# Shaping a helical minibinder against an ArsR/SmtB family transcription factor

The starting design is an 89-residue minibinder with three helices, which lays its first and third helices against a largely helical surface of an ArsR/SmtB family transcription factor from Spirosoma sp. KNUC1025. All structures and binding effects described here are predicted by computation rather than measured in a laboratory.

Target sequence: MTDLTIDRVAEVLEAMAHPMRVRILATLAGKHHMTLGTLEQQLEISFPVLSSHLAQLKDQNILTSEYQGNEVCYSLADASLQKVASLLRAKYC

Starting design: PSEAERELERIFARGAEIFQEQLDRLKELVREGKSAAEVLRGLKEFVERKIRKAEARRREVPLRAELVLAFLDYMEKVVERAQREVAAQ

Predicted structure:
Amino acid sequence: MTDLTIDRVAEVLEAMAHPMRVRILATLAGKHHMTLGTLEQQLEISFPVLSSHLAQLKDQNILTSEYQGNEVCYSLADASLQKVASLLRAKYC
Amino acid sequence: PSEAERELERIFARGAEIFQEQLDRLKELVREGKSAAEVLRGLKEFVERKIRKAEARRREVPLRAELVLAFLDYMEKVVERAQREVAAQ
Repeated sequence: MTDLTIDRVAEVLEAMAHPMRVRILATLAGKHHMTLGTLEQQLEISFPVLSSHLAQLKDQNILTSEYQGNEVCYSLADASLQKVASLLRAKYC
Repeated sequence: PSEAERELERIFARGAEIFQEQLDRLKELVREGKSAAEVLRGLKEFVERKIRKAEARRREVPLRAELVLAFLDYMEKVVERAQREVAAQ
């Protein structure tokens, strides 16, 4: 008996509720886009692990991807996410 | 690992915890029969009240409140898109 909207909200929250995916969002803050290779370098994790997290975010339309030549670039899908990502990047306890 | 790296890990873990807490709260309110729109509106009003209270007292707004409000603004767009898709076909 779940509203499609409720399912959608829950899926987005599940995709964002992981420290590495939070870190990906924070890394993309304030950037037009980043290549997969640049993300790997900055996050210092293996391609399979990074690709899995990026796929989870892309599947929920949190990130978008685009080819520029033979490289894949990722960006935040919506301007409202820039505000979320900037808060994650800027705040330190 | 360095102290700076551990601090960044704590920040990202805290962000993930905040999102997980909102997911858990959403599930509880849905079991009570509330719509997603009612849940999001109620959470937003609560957070806005906390922010107004902190500002009136000239206190720093907590990260939790700022992050949740920004996230709820984003979720309103997700809800609006989903409703348009249902209405379209």

Residues belong to the binder unless identified as the target's. On helix 1, Phe12, Ala16, Phe19, Leu23 and Leu26 follow the target from Val9 to Ala26. On helix 3, Leu67, Ala70, Phe71 and Tyr74 cover a mostly nonpolar patch that includes target Met16, Leu81 and Val84. Each variant is built on the incumbent, the best design so far, and compared with it.

## Variant 1

What does p.Phe12Leu + p.Phe19Met + p.Tyr74Phe do to the starting design?

Result: It is expected to reduce affinity greatly. Leu12 no longer reaches target Ala26, and Met19 keeps target Met16 but loses Leu13, Ala17 and Val22. Phe74 trades target Ser80 for Val12 and Met16. Removing broad aromatic rings from helix 1 probably outweighs any gain on helix 3.

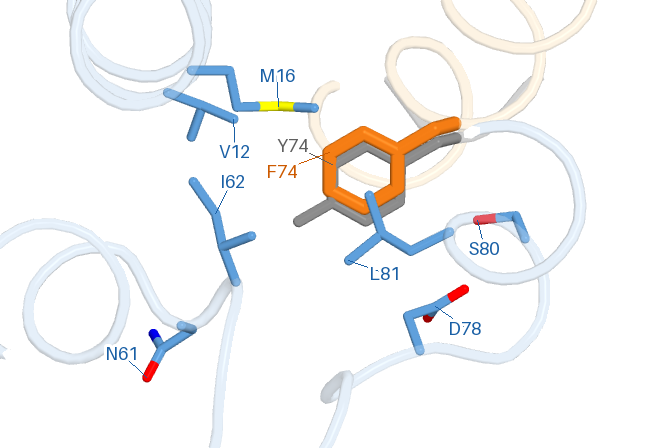
Binder p.Tyr74Phe, with the old side chain gray and the new one orange, among blue target residues including Val12, Met16, Asp78 and Leu81. Here and below, any dashes link polar atoms that lie close in one sampled model; the text counts only contacts that most of the models share.

## Variant 2

How does p.Glu7Val + p.Phe12Ala + p.Ala16Trp fare?

Result: These helix 1 replacements are expected to reduce affinity. Val7 picks up target Cys93, but Ala12 gives up target Arg23 and Ala26 while gaining Pro19, which the binder's Trp16 loses. Bulk at position 16 seems a poor substitute for the ring at 12.

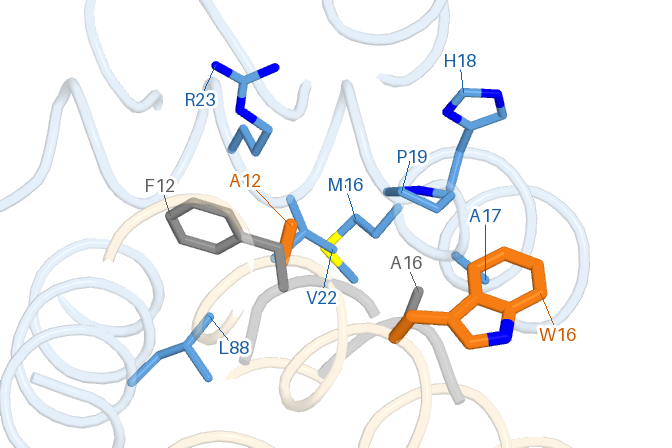
Binder p.Phe12Ala + p.Ala16Trp beside target Ala17, His18, Pro19, Val22 and Arg23.

## Variant 3

What follows from p.Lys27Leu + p.Val78Glu?

Result: The pair is expected to reduce affinity sharply, and the binder cannot be placed reliably. Lys27 on helix 1 has no lasting target contact in the incumbent, whereas Val78 on helix 3 leans on target Arg8. Glutamate might seem to suit arginine, but burying its charge near target Val12 could be costly.

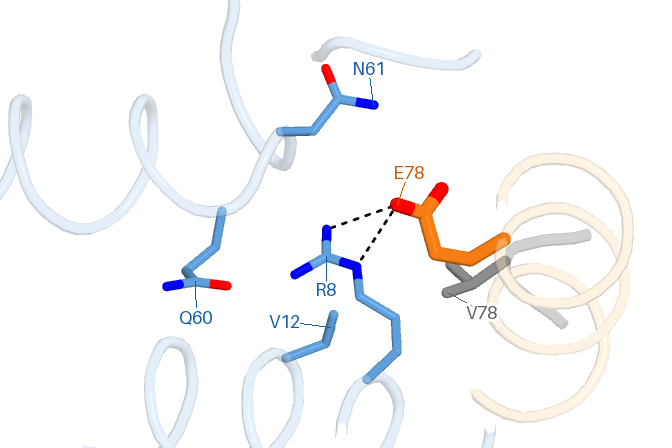
Binder p.Val78Glu near target Arg8, Val12, Gln60 and Asn61.

## Variant 4

What happens when p.Phe12Tyr + p.Phe71Tyr adds a hydroxyl to each ring?

Result: The change is expected to enhance affinity, and this variant becomes the incumbent. Tyr12 retains target Val22, Arg23 and Ala26, while the ring at 71 moves from target Val12, Leu13 and Met16 to Val22 and Val84. Binder Leu26 and Leu40 also gain target Ile6, although binder Phe19 loses some packing. The helices may seat better overall, but neither tyrosine can be credited alone.

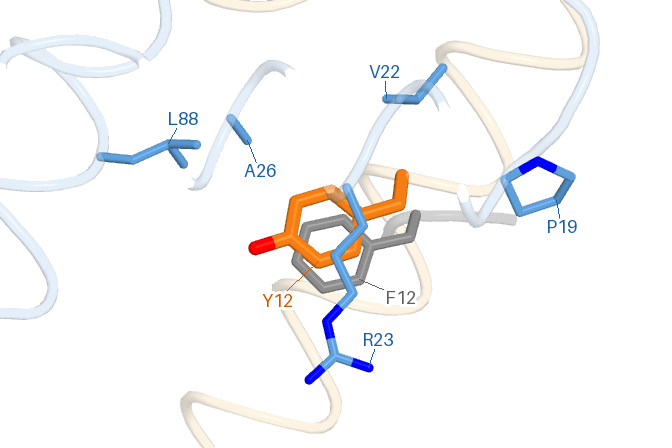
Binder p.Phe12Tyr beside target Val22, Arg23 and Ala26.

## Variant 5

How does p.Tyr12Leu + p.Leu63Phe + p.Met75Leu compare?

Result: It is expected to reduce affinity. Leucine at 12 again falls short of target Ala26. On helix 3, Phe63 keeps target Leu87 and Lys91 but loses Tyr92, and position 75 switches from target Leu13 to Val9. The recurring loss at 12 suggests that an aromatic ring's reach matters.

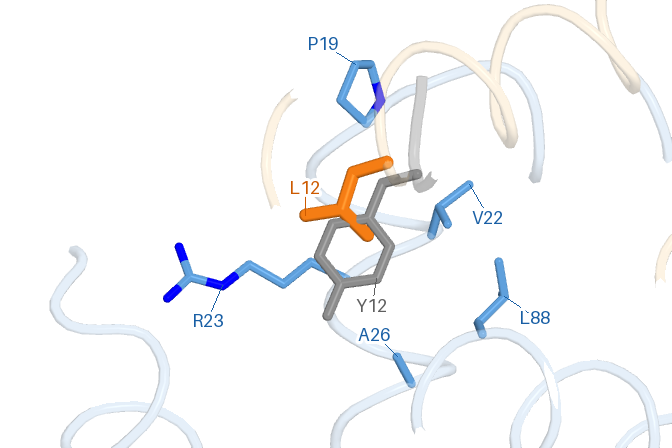
Binder p.Tyr12Leu beside target Val22, Arg23 and Ala26.

## Variant 6

What comes of p.Ala16Met + p.Ala36Met + p.Glu66Leu, one replacement per helix?

Result: Together they are expected to reduce affinity greatly, and no dependable binding arrangement emerges. In the incumbent, Ala16 nestles against target Ala17, His18 and Pro19, Ala36 meets target Asp3 and Ile6, and Glu66 lies on target Leu87. Either alanine site may lack room for methionine.

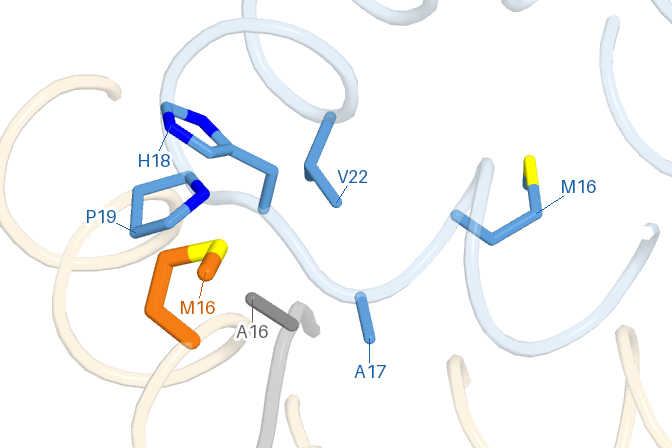
Binder p.Ala16Met, laid onto the incumbent's pose, near target Ala17, His18 and Pro19.

## Variant 7

What is the effect of p.Leu8Met + p.Ala13Gly + p.Ala82Pro?

Result: This set is expected to reduce affinity. The binder shifts, and position 8 leaves target Leu88 and Tyr92 to graze Arg23. Both replaced alanines make only glancing contact, so glycine and proline may act by destabilizing helices 1 and 3.

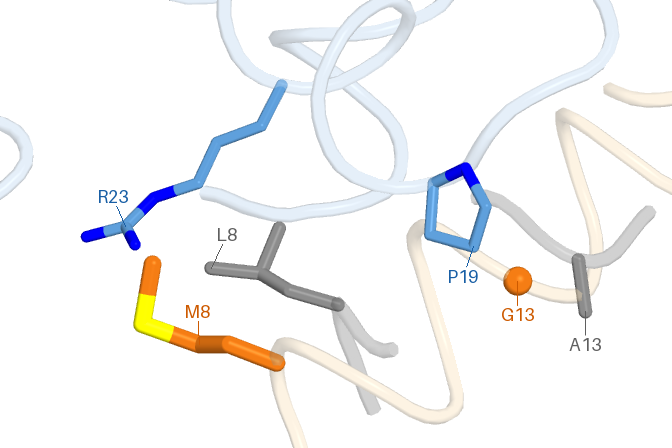
Binder p.Leu8Met + p.Ala13Gly near target Pro19 and Arg23, with the old binder laid onto the new pose.

## Variant 8

How does the design respond to p.Ala16Phe + p.Phe19Trp + p.Leu26Met?

Result: The combination is expected to reduce affinity substantially. In a shifted pose, Phe16 retains only target Ala17, Trp19 exchanges target Met16 and Ala17 for Leu13, and Met26 loses target Val9 and Ala10. The larger side chains plausibly keep helix 1 from lying flush.

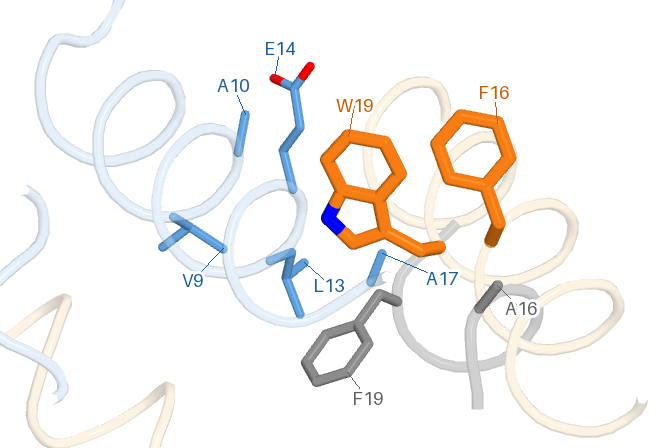
Binder p.Ala16Phe + p.Phe19Trp near target Leu13, Glu14 and Ala17, with the old binder laid onto the new pose.

## Variant 9

What does p.Ala70Ile + p.Tyr74Phe + p.Gln89Arg do?

Result: It is expected to enhance affinity, and all three replacements carry forward. Ile70 extends from target Val84 to Leu81 and Lys83, and Phe74 adds target Val12. At the binder's tail, where glutamine only brushes the surface, Arg89 forms a salt bridge with target Asp3 and a hydrogen bond to target Thr5. Fuller nonpolar packing and charge pairing could both contribute.

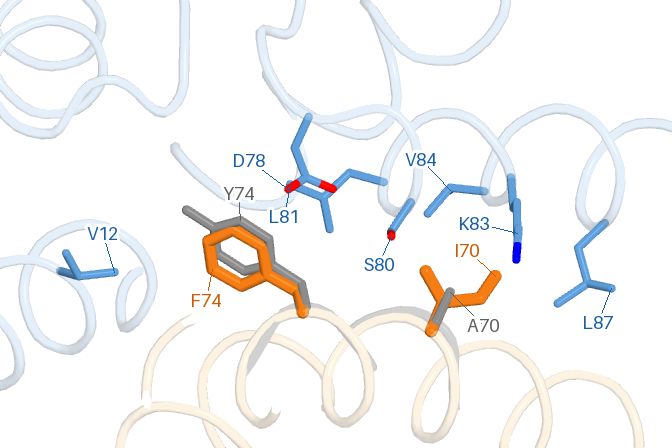
Binder p.Ala70Ile + p.Tyr74Phe among target Val12, Asp78, Leu81, Lys83 and Val84.

## Variant 10

How does p.Lys53Ala + p.Arg64Glu + p.Leu67Ile fare?

Result: These replacements are expected to reduce affinity greatly. Positions 53 and 64, on helices 2 and 3, make no lasting target contact before or after. Ile67 holds target Val84 but loses Leu87 and Leu88, suggesting that branching nearer the backbone fits this patch poorly.

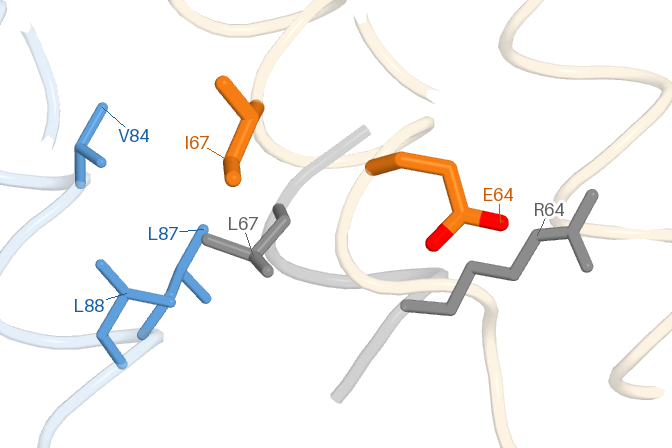
Binder p.Arg64Glu + p.Leu67Ile with target Val84, Leu87 and Leu88.

## Variant 11

What follows from p.Gly15Val + p.Glu28Arg + p.Val39Ile?

Result: The set is expected to reduce affinity. On helix 1, Val15 rests against target Val22 and Leu88 where glycine offers almost nothing, and position 28 stays off the interface. On helix 2, Ile39 loses valine's contact with target Ile6. That loss, or lost packing at binder Ala4, Leu8 and Ala36, may offset the gain.

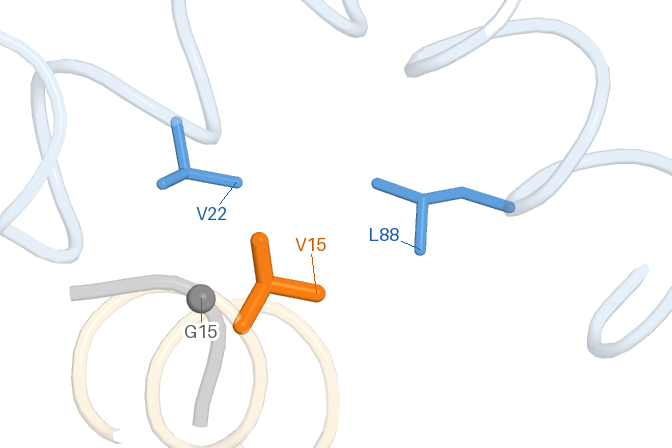
Binder p.Gly15Val beside target Val22 and Leu88.

## Variant 12

What happens with p.Ala36Pro + p.Leu67Ile?

Result: The pair is expected to reduce affinity sharply. Pro36 lets go of target Asp3 and Ile6, while Ile67 this time keeps target Leu87 and Leu88 but loses Val84. Isoleucine again appears unable to span the patch that leucine covers, though proline may share responsibility.

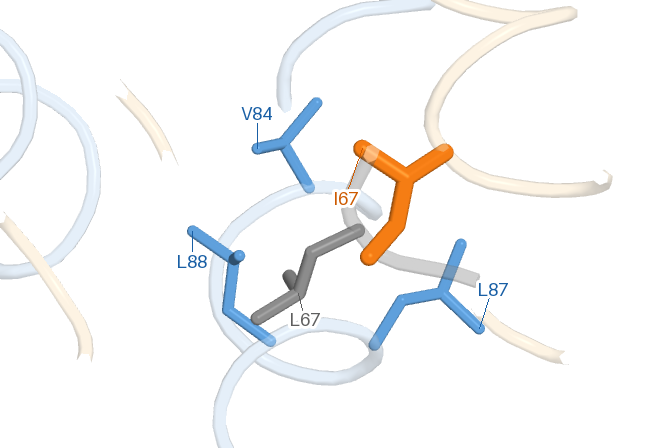
Binder p.Leu67Ile beside target Val84, Leu87 and Leu88.

## Variant 13

How does p.Ala16Leu + p.Val39Glu + p.Ala82Ser compare?

Result: It is expected to reduce affinity greatly, leaving the binder's placement uncertain. Judging from the incumbent, Leu16 may crowd the target loop at Ala17 and His18, and Glu39 would bring a charge against nonpolar target Ile6. Ala82 has little contact to lose.

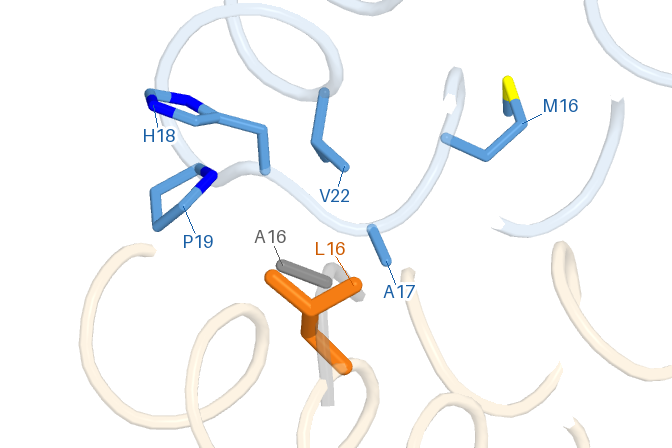
Binder p.Ala16Leu, laid onto the incumbent's pose, near target Ala17, His18 and Pro19.

## Variant 14

What comes of p.Ile70Leu + p.Phe74Glu on helix 3?

Result: This change is expected to reduce affinity substantially, and it yields no trustworthy pose. The incumbent's Phe74 sits among target Val12, Met16, Asp78 and Leu81, so glutamate would probably face both nonpolar surroundings and a like charge. Leu70 may also disturb packing around target Val84.

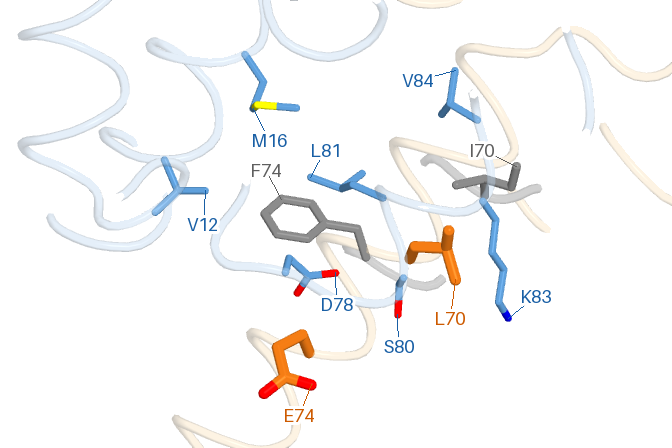
Binder p.Ile70Leu + p.Phe74Glu, laid onto the incumbent's pose, near target Met16, Asp78, Leu81 and Val84.

## Variant 15

What is the effect of p.Leu26Met + p.Phe74Tyr + p.Ala82Asn?

Result: The trio is expected to reduce affinity greatly, and the complex cannot be modelled with confidence. Earlier incumbents accommodate Tyr74, so its hydroxyl alone is an unconvincing cause. Met26 may upset leucine's fit against target Ile6, Val9 and Ala10, or Asn82 may crowd target Thr5 and Val9.

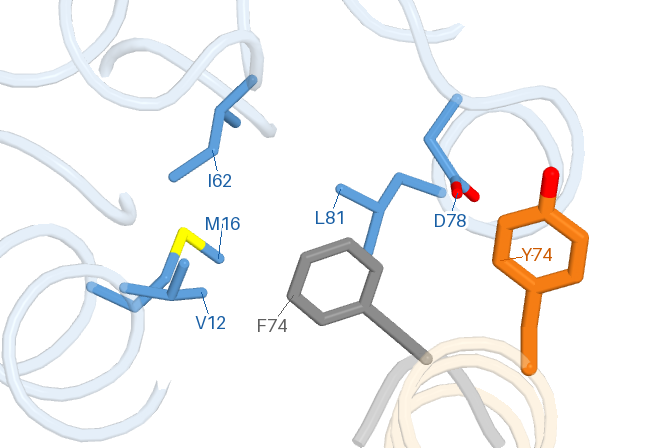
Binder p.Phe74Tyr, laid onto the incumbent's pose, among target Val12, Met16, Ile62, Asp78 and Leu81.

## Variant 16

How does the design respond to p.Ala16Gly + p.Leu63Asp?

Result: The pair is expected to reduce affinity sharply. Without alanine's methyl group, Gly16 merely skims the target loop. Asp63 forms a salt bridge with target Lys91 but loses target Leu87 and Tyr92. The new charge pair apparently cannot repay the packing lost at both sites.

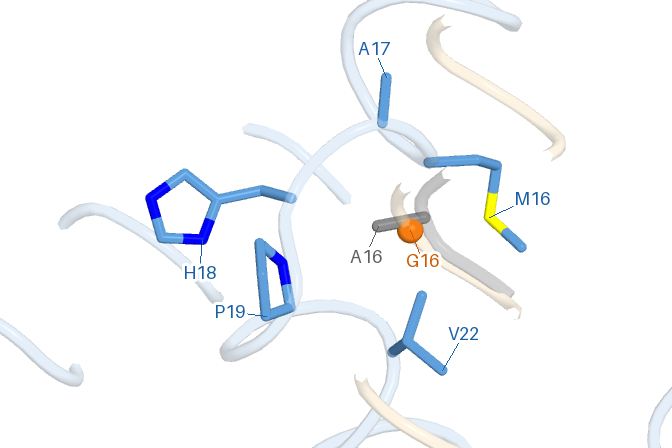
Binder p.Ala16Gly beside target Ala17, His18 and Pro19.

## Variant 17

What does p.Gly15Val + p.Gln22Ala + p.Glu28Arg do?

Result: It is expected to enhance affinity and becomes the incumbent. Val15 settles against target Val22, Ala22 preserves glutamine's contact with target Leu13, and Arg28 stays off the interface. Binder Phe19 also regains target Leu13. Variant 11 shares Val15 and Arg28, so the difference lies in introducing Ala22, keeping Val39, or both. Small, helix-favoring alanine may let helix 1 sit closer.

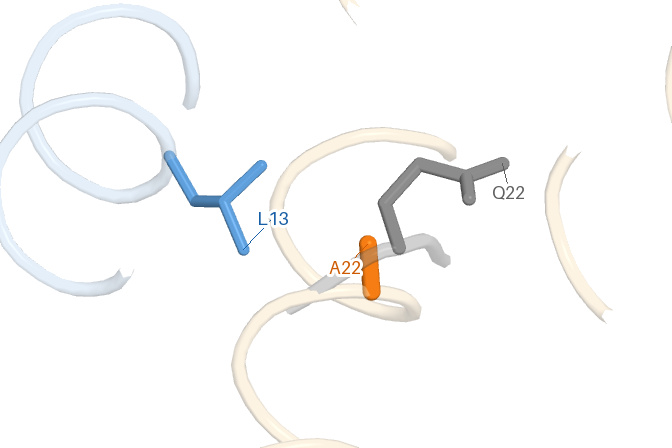
Binder p.Gln22Ala beside target Leu13.

## Variant 18

How does p.Ala36Pro + p.Leu67Lys + p.Ile70Gln fare?

Result: This combination is expected to reduce affinity greatly. Pro36 keeps target Ile6 and adds Asp3, but Lys67 and Gln70 surrender the close packing around target Val84 and Leu87. Binder Leu63 loses contacts too. Charged and polar side chains probably suit this hydrophobic surface poorly.

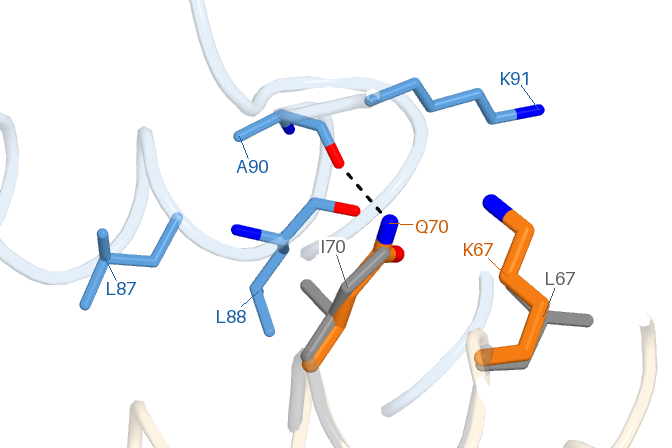
Binder p.Leu67Lys + p.Ile70Gln near target Leu87, Leu88 and Lys91, with the old binder laid onto the new pose.

## What does this target want from a binder?

Variant 17 is the best design overall and is expected to enhance affinity greatly over the start. It carries p.Phe12Tyr + p.Gly15Val + p.Gln22Ala + p.Glu28Arg + p.Ala70Ile + p.Phe71Tyr + p.Tyr74Phe + p.Gln89Arg, and its interface is predicted with confidence.

Final design: PSEAERELERIYARVAEIFQEALDRLKRLVREGKSAAEVLRGLKEFVERKIRKAEARRREVPLRAELVLIYLDFMEKVVERAQREVAAR

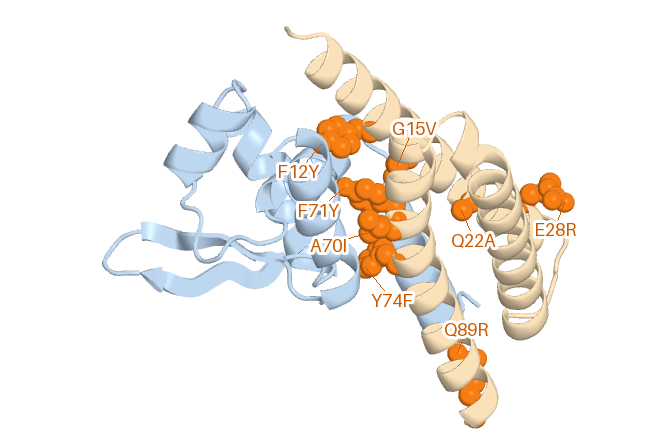
The final complex, with the target pale blue, the binder pale orange and side chains that differ from the start as orange spheres.

Because the replacements come in groups, preferences at single positions are inferences. On helix 1, the predictions favor an aromatic ring at 12 that reaches target Ala26, alanine at 16 against the target loop, and Phe19, Leu23 and Leu26 along the target's first helix. Compact Val15 and Ala22 fit alongside them.

On helix 3, they favor Leu63, Leu67 and Ile70 over the patch around target Val84 and Leu87, with aromatic Tyr71 and Phe74 near target Met16 and Leu81. Nonpolar Ala36, Val39 and Leu40 on helix 2 cover target Ile6, and Arg89 pairs with target Asp3 at the edge.

The predictions disfavor designs that shrink position 12, enlarge or remove the side chain at 16, swap leucine for isoleucine at 67, put proline into the helices, or bring charge to the packing positions 39, 63, 67, 74 and 78.